# Side-chain swaps in a minibinder against an ABC-type lipoprotein export ATPase

## The starting design

The starting design was a three-helix minibinder of 69 residues, modelled against the ATPase subunit of an ABC-type lipoprotein export system from Streptosporangiaceae. Every structure and binding effect described here was predicted by computation, not measured.

Target: MAPGPVLACRALSCRAGGRTIIEDLTLELDRAERVALMGPSGSGKTTLPTTLAGLLPPASGRVLVGGVPLDEQPELRAGLALVFQSYGMLSLLTAAENVEVALRAAGRAPREAMRLAAVTLERLRVARFADHPVEELSGGQQQRVAVARALALRPRVLLADEPTAEQDATHRAVVLDELLAVADEGTTLVIATHDPEVAERCDRVIERWSGRGCRWCHGGRRPTWPRPTPARGRGRRSCCCWCPRWRQPRWRSGAPSWRSKRRPGDAGTSWPRWRHQERGWRR

Starting binder: DEEEEDEEIIDLLYEEFQEAIEEGDDEKAVQFNNLMYLFYLRLAEESGDDDDDEELEELWEELAEHISR

Predicted structure:
């Protein structure tokens, strides 16, 4: 008996910039599957992976991790990692520290986080910049640090948004090979890309997200084109499902306490000990 | 020592999150919010402290308000 999907969405709708950009999408991802998401700019290539990673609530519908709705058990998003197109670097930290913080958040002890960061930066050929502030790195080097960060986490699902866009041909191959290899270790990979050569190396390609749902989700393991199925009732969301939405969490709304916890800006020695600035660097 | 370092990291993440919000950088805001979420999730599991759950709720509310604009 085959295991169920590692990640799925049902009747998913997503908004960005006040627009609905994905409507009524149902998608299932199998363990260790390599999936390419292809579509033009503005088709949801960033919003969809971000929502599937549990980092944004959907406008409606649900995301499921291992068959469990993420809005019922939000901690399951810890097994999901996303490489953003903009990289999301902590500007005050070095390349190595950016990887280490993610590993610390995932529960690794400091010494283990340091070791894993070093190994992964070496695999992405950016280890010589490990102690450099990220602001000193080129866009391509920052992109490789972001990929290293995601690889080091060893997630159940790795989602990547245009992860080779800033690379020359040599480093493009390095990054792509490392990303594709995660499936050999059991990780499910989703790459949002416009490059057909990347899609050719994936097991499945999903070329568009319809405003009325994706009709091509059928779980193939090798590259096959999605094919439409007859709509069973386009626009029948009430028949499909699950109407409660991943809305603002049941957490209390009151005034956020975070506003009062801000630290002073750069005031000489107020920076944390492990930052590069405490080691004599200035930004 | 580890606990103190975690708190320093969380404070840094919060500053970067607030800057990302002010700059309209949704990708950074989402990432830094998620890292803080993971830290607080781990801390809440170790202590059972309701304060950490409340902080998780406030972080999500703040992000949700930003994104809905």
């Amino acid at each position: 008996m085959a295991p169920g999907p590692v990640l799925a969405c049902r009747a998913l709708s997503c908004r960005a910039g006040g627009r609905t950009i994905i409507e009524d999408l149902t998608l299932e991802l199998d363990r260790a599957e390599r999936v390419a998401l292809m579509g033009p700019s503005g088709s949801g290539k960033t919003t969809l992976p971000t929502t599937l990673a549990g980092l944004l609530p959907p406008a409606s519908g649900r995301v499921l991790v291992g068959g469990v709705p993420l809005d019922e058990q939000p901690e399951l998003r810890a097994g999901l990692a996303l490489v953003f197109q903009s990289y999301g670097m902590l500007s005050l930290l070095t390349a190595a520290e950016n990887v280490e913080v993610a590993l610390r958040a995932a529960g690794r002890a400091p010494r283990e986080a340091m070791r894993l960061a070093a190994v992964t930066l070496e695999r992405l050929r950016v280890a010589r910049f490990a102690d450099h502030p990220v602001e000193e790195l080129s866009g391509g080097q920052q992109q490789r640090v972001a990929v290293a960060r995601a690889l080091a986490l060893r997630p159940r699902v790795l989602l990547a948004d245009e992860p080779t866009a800033e690379q020359d041909a040599t480093h493009r191959a390095v990054v792509l090979d490392e990303l594709l290899a995660v499936a050999d270790e059991g990780t499910t990979l989703v790459i949002a890309t416009h490059d057909p050569e990347v899609a050719e190396r994936c097991d499945r390609v999903i070329e568009r997200w319809s405003g009325r749902g994706c009709r091509w989700c059928h779980g193939g393991r090798r590259p096959t084109w999605p094919r439409p199925t007859p709509a069973r009732g386009r626009g029948r969301r009430s028949c499909c499902c699950w109407c409660p939405r991943w809305r603002q969490p049941r957490w209390r709304s009151g005034a956020p306490s975070w506003r009062s916890k801000r630290r002073p800006g750069d005031a000489g020695t107020s920076w944390p000990r492990w930052r590069h600035q405490e080691r004599g660097w200035r930004r | 020592d580890e606990e103190e370092e975690d708190e320093e990291i969380i404070d840094l993440l919060y500053e970067e999150f607030q800057e990302a919000i002010e700059e309209g950088d949704d990708e950074k805001a989402v990432q830094f919010n998620n890292l803080m979420y993971l830290f607080y999730l781990r801390l809440a599991e170790e202590s059972g402290d309701d304060d950490d759950d409340e902080e998780l709720e406030e972080l999500w509310e703040e992000l949700a308000e930003h994104i809905s604009r």

Helix 2 lay across the target from F84 to A105, helix 1 met target L90, L93 and R104, and helix 3 reached target L56, R77 and the C-terminal region. A script chose the swaps, applying each set to the current lead.

## Round 1: E2I and E57F

Binder E2 rested on target P110, while E57 touched target W251 and hydrogen-bonded to the R252 backbone. The pair was predicted to be neutral and was not kept. I2 retained P110, and F57 met target R245 in a shifted pose, so neither glutamate seemed essential in this arrangement.

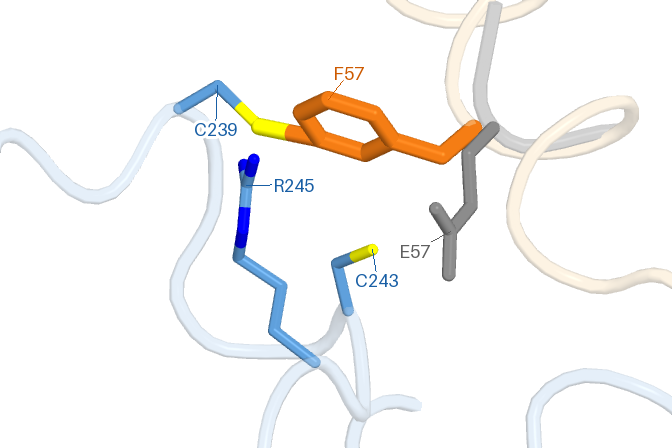
E57F near target C239, C243 and R245, with the old binder overlaid on the new pose; old side chains are gray, new ones orange and target residues blue. Each close-up shows one of several predicted models, with close polar atoms joined by dashes; the text counts only contacts that most of the models share.

## Round 2: E27Q

Binder E27 lay against target F84 and hydrogen-bonded to S86, close to the like charge of D161. The swap was predicted to be tolerated, without gain, and the lead stood. Q27 kept F84 but lost the S86 bonds, perhaps cancelling any relief from charge repulsion.

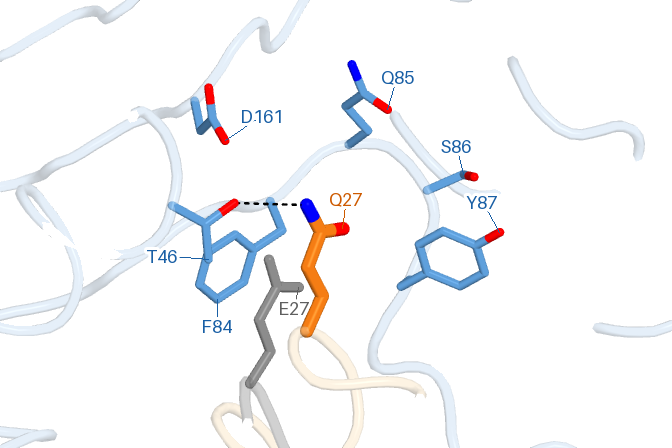
E27Q beside target F84, S86 and D161.

## Round 3: E27Q and L63R

The same swap was paired with one at binder L63, which grazed target L55. The calculation favored this pair, which became the current lead. Q27 now kept both S86 bonds without bringing a negative charge near D161. Since E27Q alone had changed little, L63R apparently mattered, but R63 had no stable target contact to explain why.

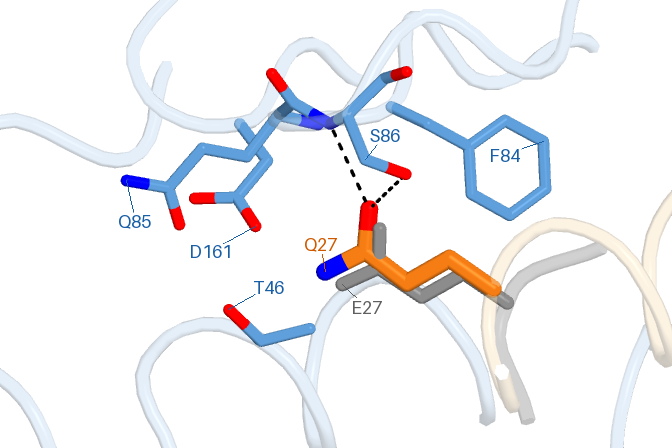
E27Q among target T46, F84, S86 and D161.

## Round 4: E7D, D49M, E57R and R63H

Of these binder residues, only E57 engaged the target, touching P74 and forming a salt bridge with R77. The set was predicted to be deleterious and was dropped. R57 merely brushed P74, and the others made faint contact at most. Reversing the charge that paired with R77 was a plausible cause, though not an isolated one.

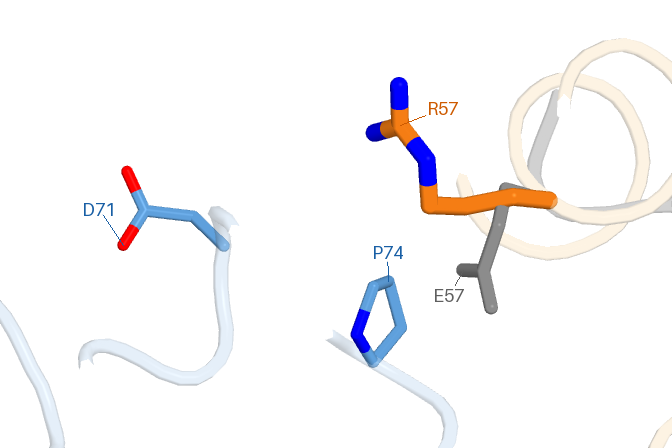
E57R near target D71 and P74, with the old binder overlaid on the new pose.

## Round 5: E8D, I10V, A44S and D52S

Binder E8 leaned on target W274; the other three had no lasting contact. By the model, the variant was less likely to bind, and it was discarded. The shorter D8 hardly reached W274, and the binder sat differently. Aspartate, valine and serine suit helices less than the glutamate, isoleucine and alanine they replaced, which may have contributed.

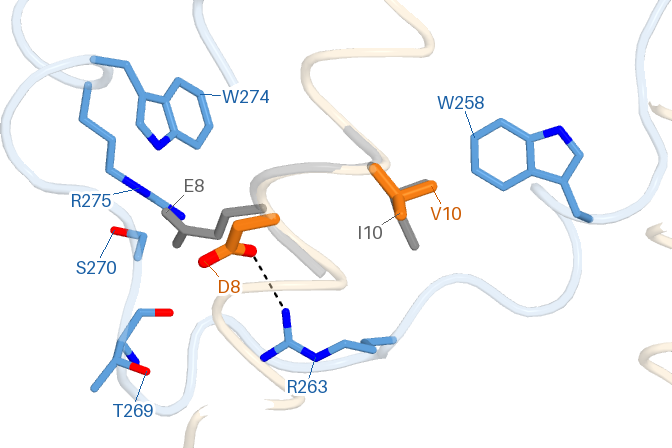
E8D and I10V near target W258, R263 and W274, with the old binder overlaid on the new pose.

## Round 6: I9L, D11L, Y37F and F39W

Binder I9 touched target V101, Y37 met R77, and F39 covered V101, R104 and A105; D11 had no regular partner. The swaps were predicted to be severely damaging and were rejected. Those contacts survived, but in a different pose. Tryptophan may have been too bulky for the V101 patch, although the contacts did not explain the loss.

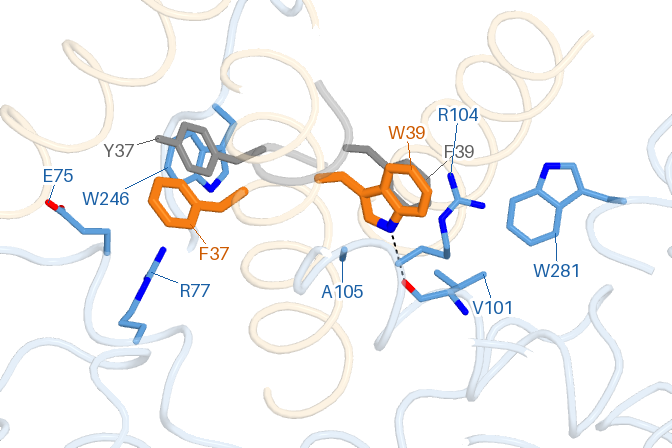
F39W and Y37F near target E75, R77, V101, R104 and A105, with the old binder overlaid on the new pose.

## Round 7: E7D, D25T, F39V and D53F

Binder F39 was again the main contact changed, since D25 only skimmed target S86, and E7 and D53 had no steady partner. The calculation strongly disfavored the set, leaving the lead in place. V39 reached only target A105, and the pose changed. Together with the previous round, this suggested that phenylalanine had a suitable size, though neither round tested it alone.

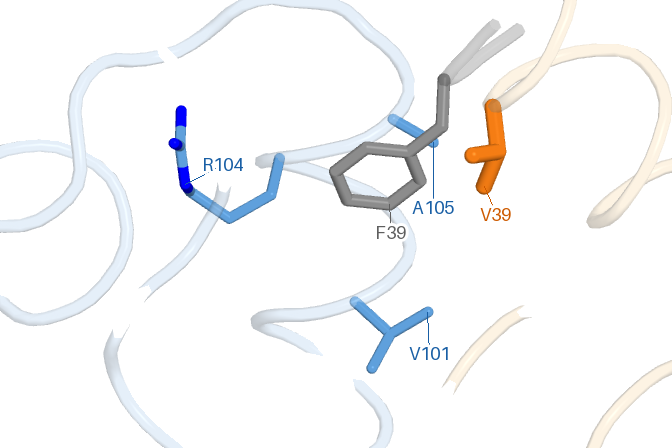
F39V beside target V101, R104 and A105.

## Round 8: Q27I and E46P

Binder Q27 contacted target F84 and bonded to S86, whereas E46 made no persistent contact. The pair was predicted to destabilize the complex and was set aside. I27 kept F84, but its side chain could not hydrogen-bond. Losing those bonds had been tolerated in round 2, so proline distorting helix 2 was also a credible cause.

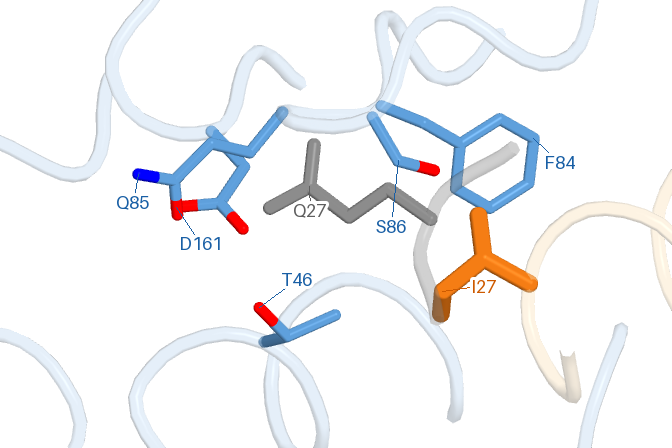
Q27I beside target F84, S86 and D161.

## Round 9: R42L and E57V

Binder R42 hydrogen-bonded to the target R104 backbone and touched G107, while E57 paired with target R77. The model judged this variant far less likely to bind, and it was not kept. In a new pose, L42 met A105 and V57 met P74. Two polar anchors had disappeared together, and either loss could have been responsible.

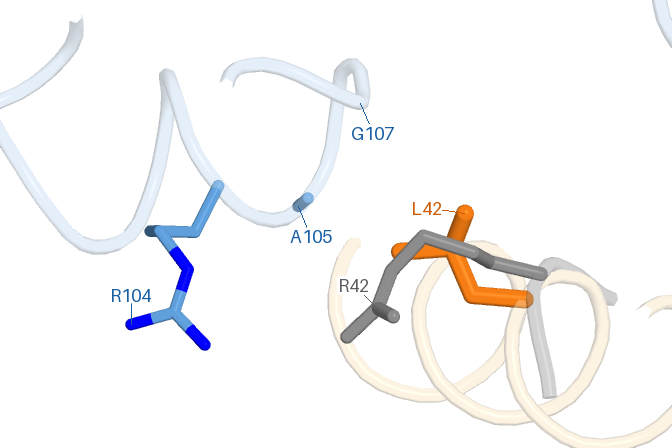
R42L near target R104, A105 and G107, with the old binder overlaid on the new pose.

## Round 10: W60F

Binder W60 spread over target L55, L56, P57 and R77. This single swap was predicted to be beneficial and gave the new lead. F60 touched only L55 and R77, but the pose shifted, and binder E7 and E8 gained salt bridges to target R259 and R273. The smaller ring probably let the binder settle more comfortably.

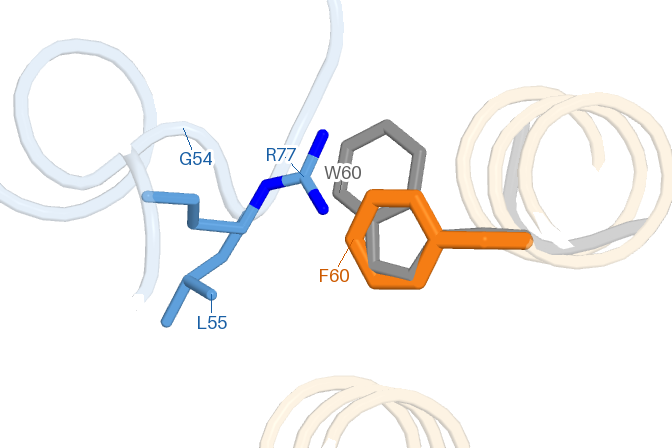
W60F near target G54, L55 and R77, with the old binder overlaid on the new pose.

## Round 11: E2R

Binder E2 still rested on target P110. Charge reversal was predicted to be neutral, so the lead was unchanged. R2 kept P110 and bonded to the target G107 backbone, but approached the positive R104. These effects may have offset each other.

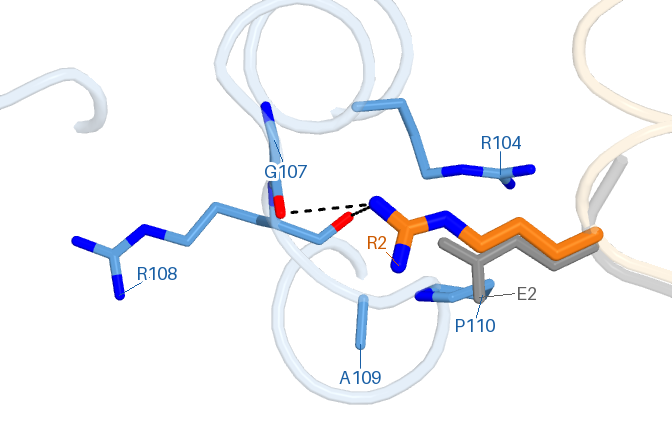
E2R beside target R104, G107 and P110.

## Round 12: Y14E, Y40R, A64S and H66Y

Binder Y14, Y40 and H66 contacted the target between W246 and R259, and A64 grazed target L55 to P57. The set was predicted to be tolerated but did not replace the lead. E14, R40 and Y66 lost steady contact, while S64 bonded to the L55 backbone. The lost C-terminal contacts may have been worth little, or the new bond compensated.

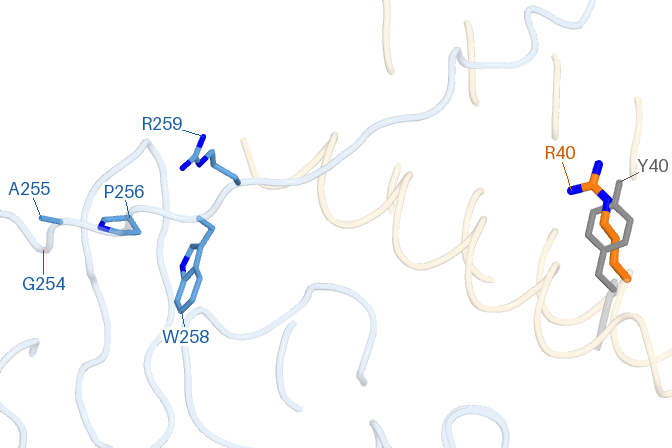
Y40R near target G254, A255, P256 and R259.

## Round 13: I9Y, Y14E, N34Q and L56Y

Binder I9 touched target V101 and W274, Y14 met R252 and G254, N34 lay on L55, and binder L56 brushed target P256. The combination was predicted to be advantageous and became the current lead. Y9 spanned target L93 and V101, E14 met R273, Q34 added a bond to the L80 backbone, and Y56 rested on W274. Larger side chains plausibly filled the interface better, but no single swap could be credited.

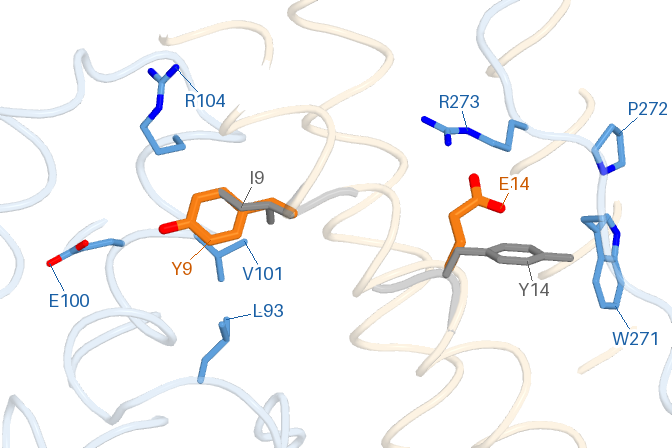
I9Y and Y14E near target L93, V101 and R273, with the old binder overlaid on the new pose.

## Round 14: H66Y

Binder H66 lay against target W271. The swap was predicted to be neutral and was not adopted. Y66 kept W271, added target R262 and bonded to the G265 backbone. Extra contact in this possibly mobile region appeared to offer little.

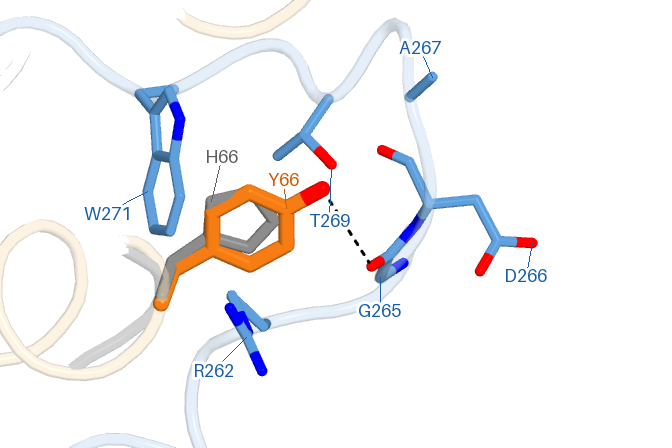
H66Y beside target R262, G265 and W271.

## Round 15: F17M, Q34F, R63W and H66Q

Binder F17, R63 and H66 all touched target W271, while Q34 met L55 and bonded to L80. The calculation neither favored nor disfavored the set, and the lead stayed. All three W271 contacts vanished, and F34 kept only L55. New contacts near target G88, L92 and R149 may have compensated.

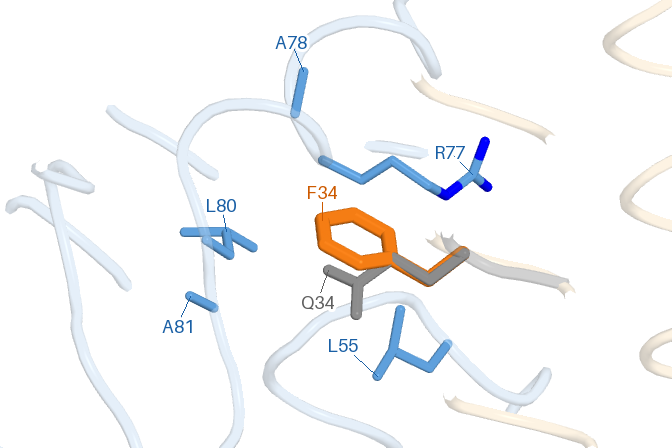
Q34F beside target L55, R77 and L80.

## What the target wants

The best design came from round 13 and carried I9Y, Y14E, E27Q, N34Q, L56Y, W60F and L63R. It was predicted to be far more likely to bind than the start, with a confidently modelled interface.

Final binder: DEEEEDEEYIDLLEEEFQEAIEEGDDQKAVQFNQLMYLFYLRLAEESGDDDDDEEYEELFEERAEHISR

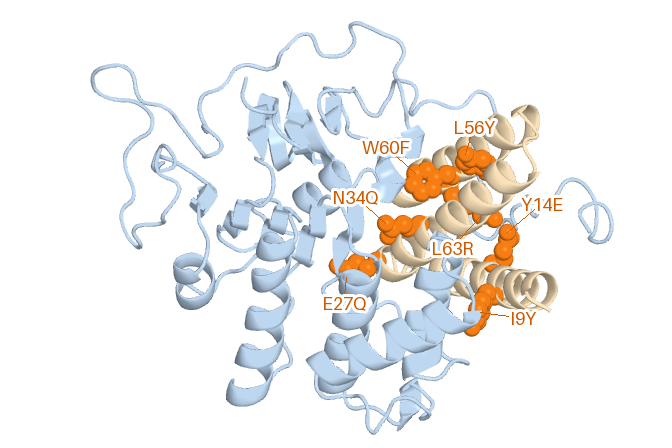
The final complex, with the target pale blue, the binder pale orange and side chains that differ from the start as orange spheres.

The predictions favored a largely hydrophobic face: binder Y9, L12, L13 and F32 around target L90, L93 and V101, and binder L35, L38 and F39 along the target helix from V101 to A105. Phenylalanine over tryptophan at binder position 60, against target L55 and R77, was the only gain from a lone swap.

Around that face, the favored designs kept a hydrogen-bonding side chain at position 27 for target S86, arginine at 42 for the R104 backbone, and glutamate at 57 for R77. Combined swaps argued, less directly, against resizing F39, removing the charges at 42 and 57, or placing proline in helix 2. Position 2 accepted varied chemistry, and gaining or losing contacts with the target's C-terminal region often made little predicted difference.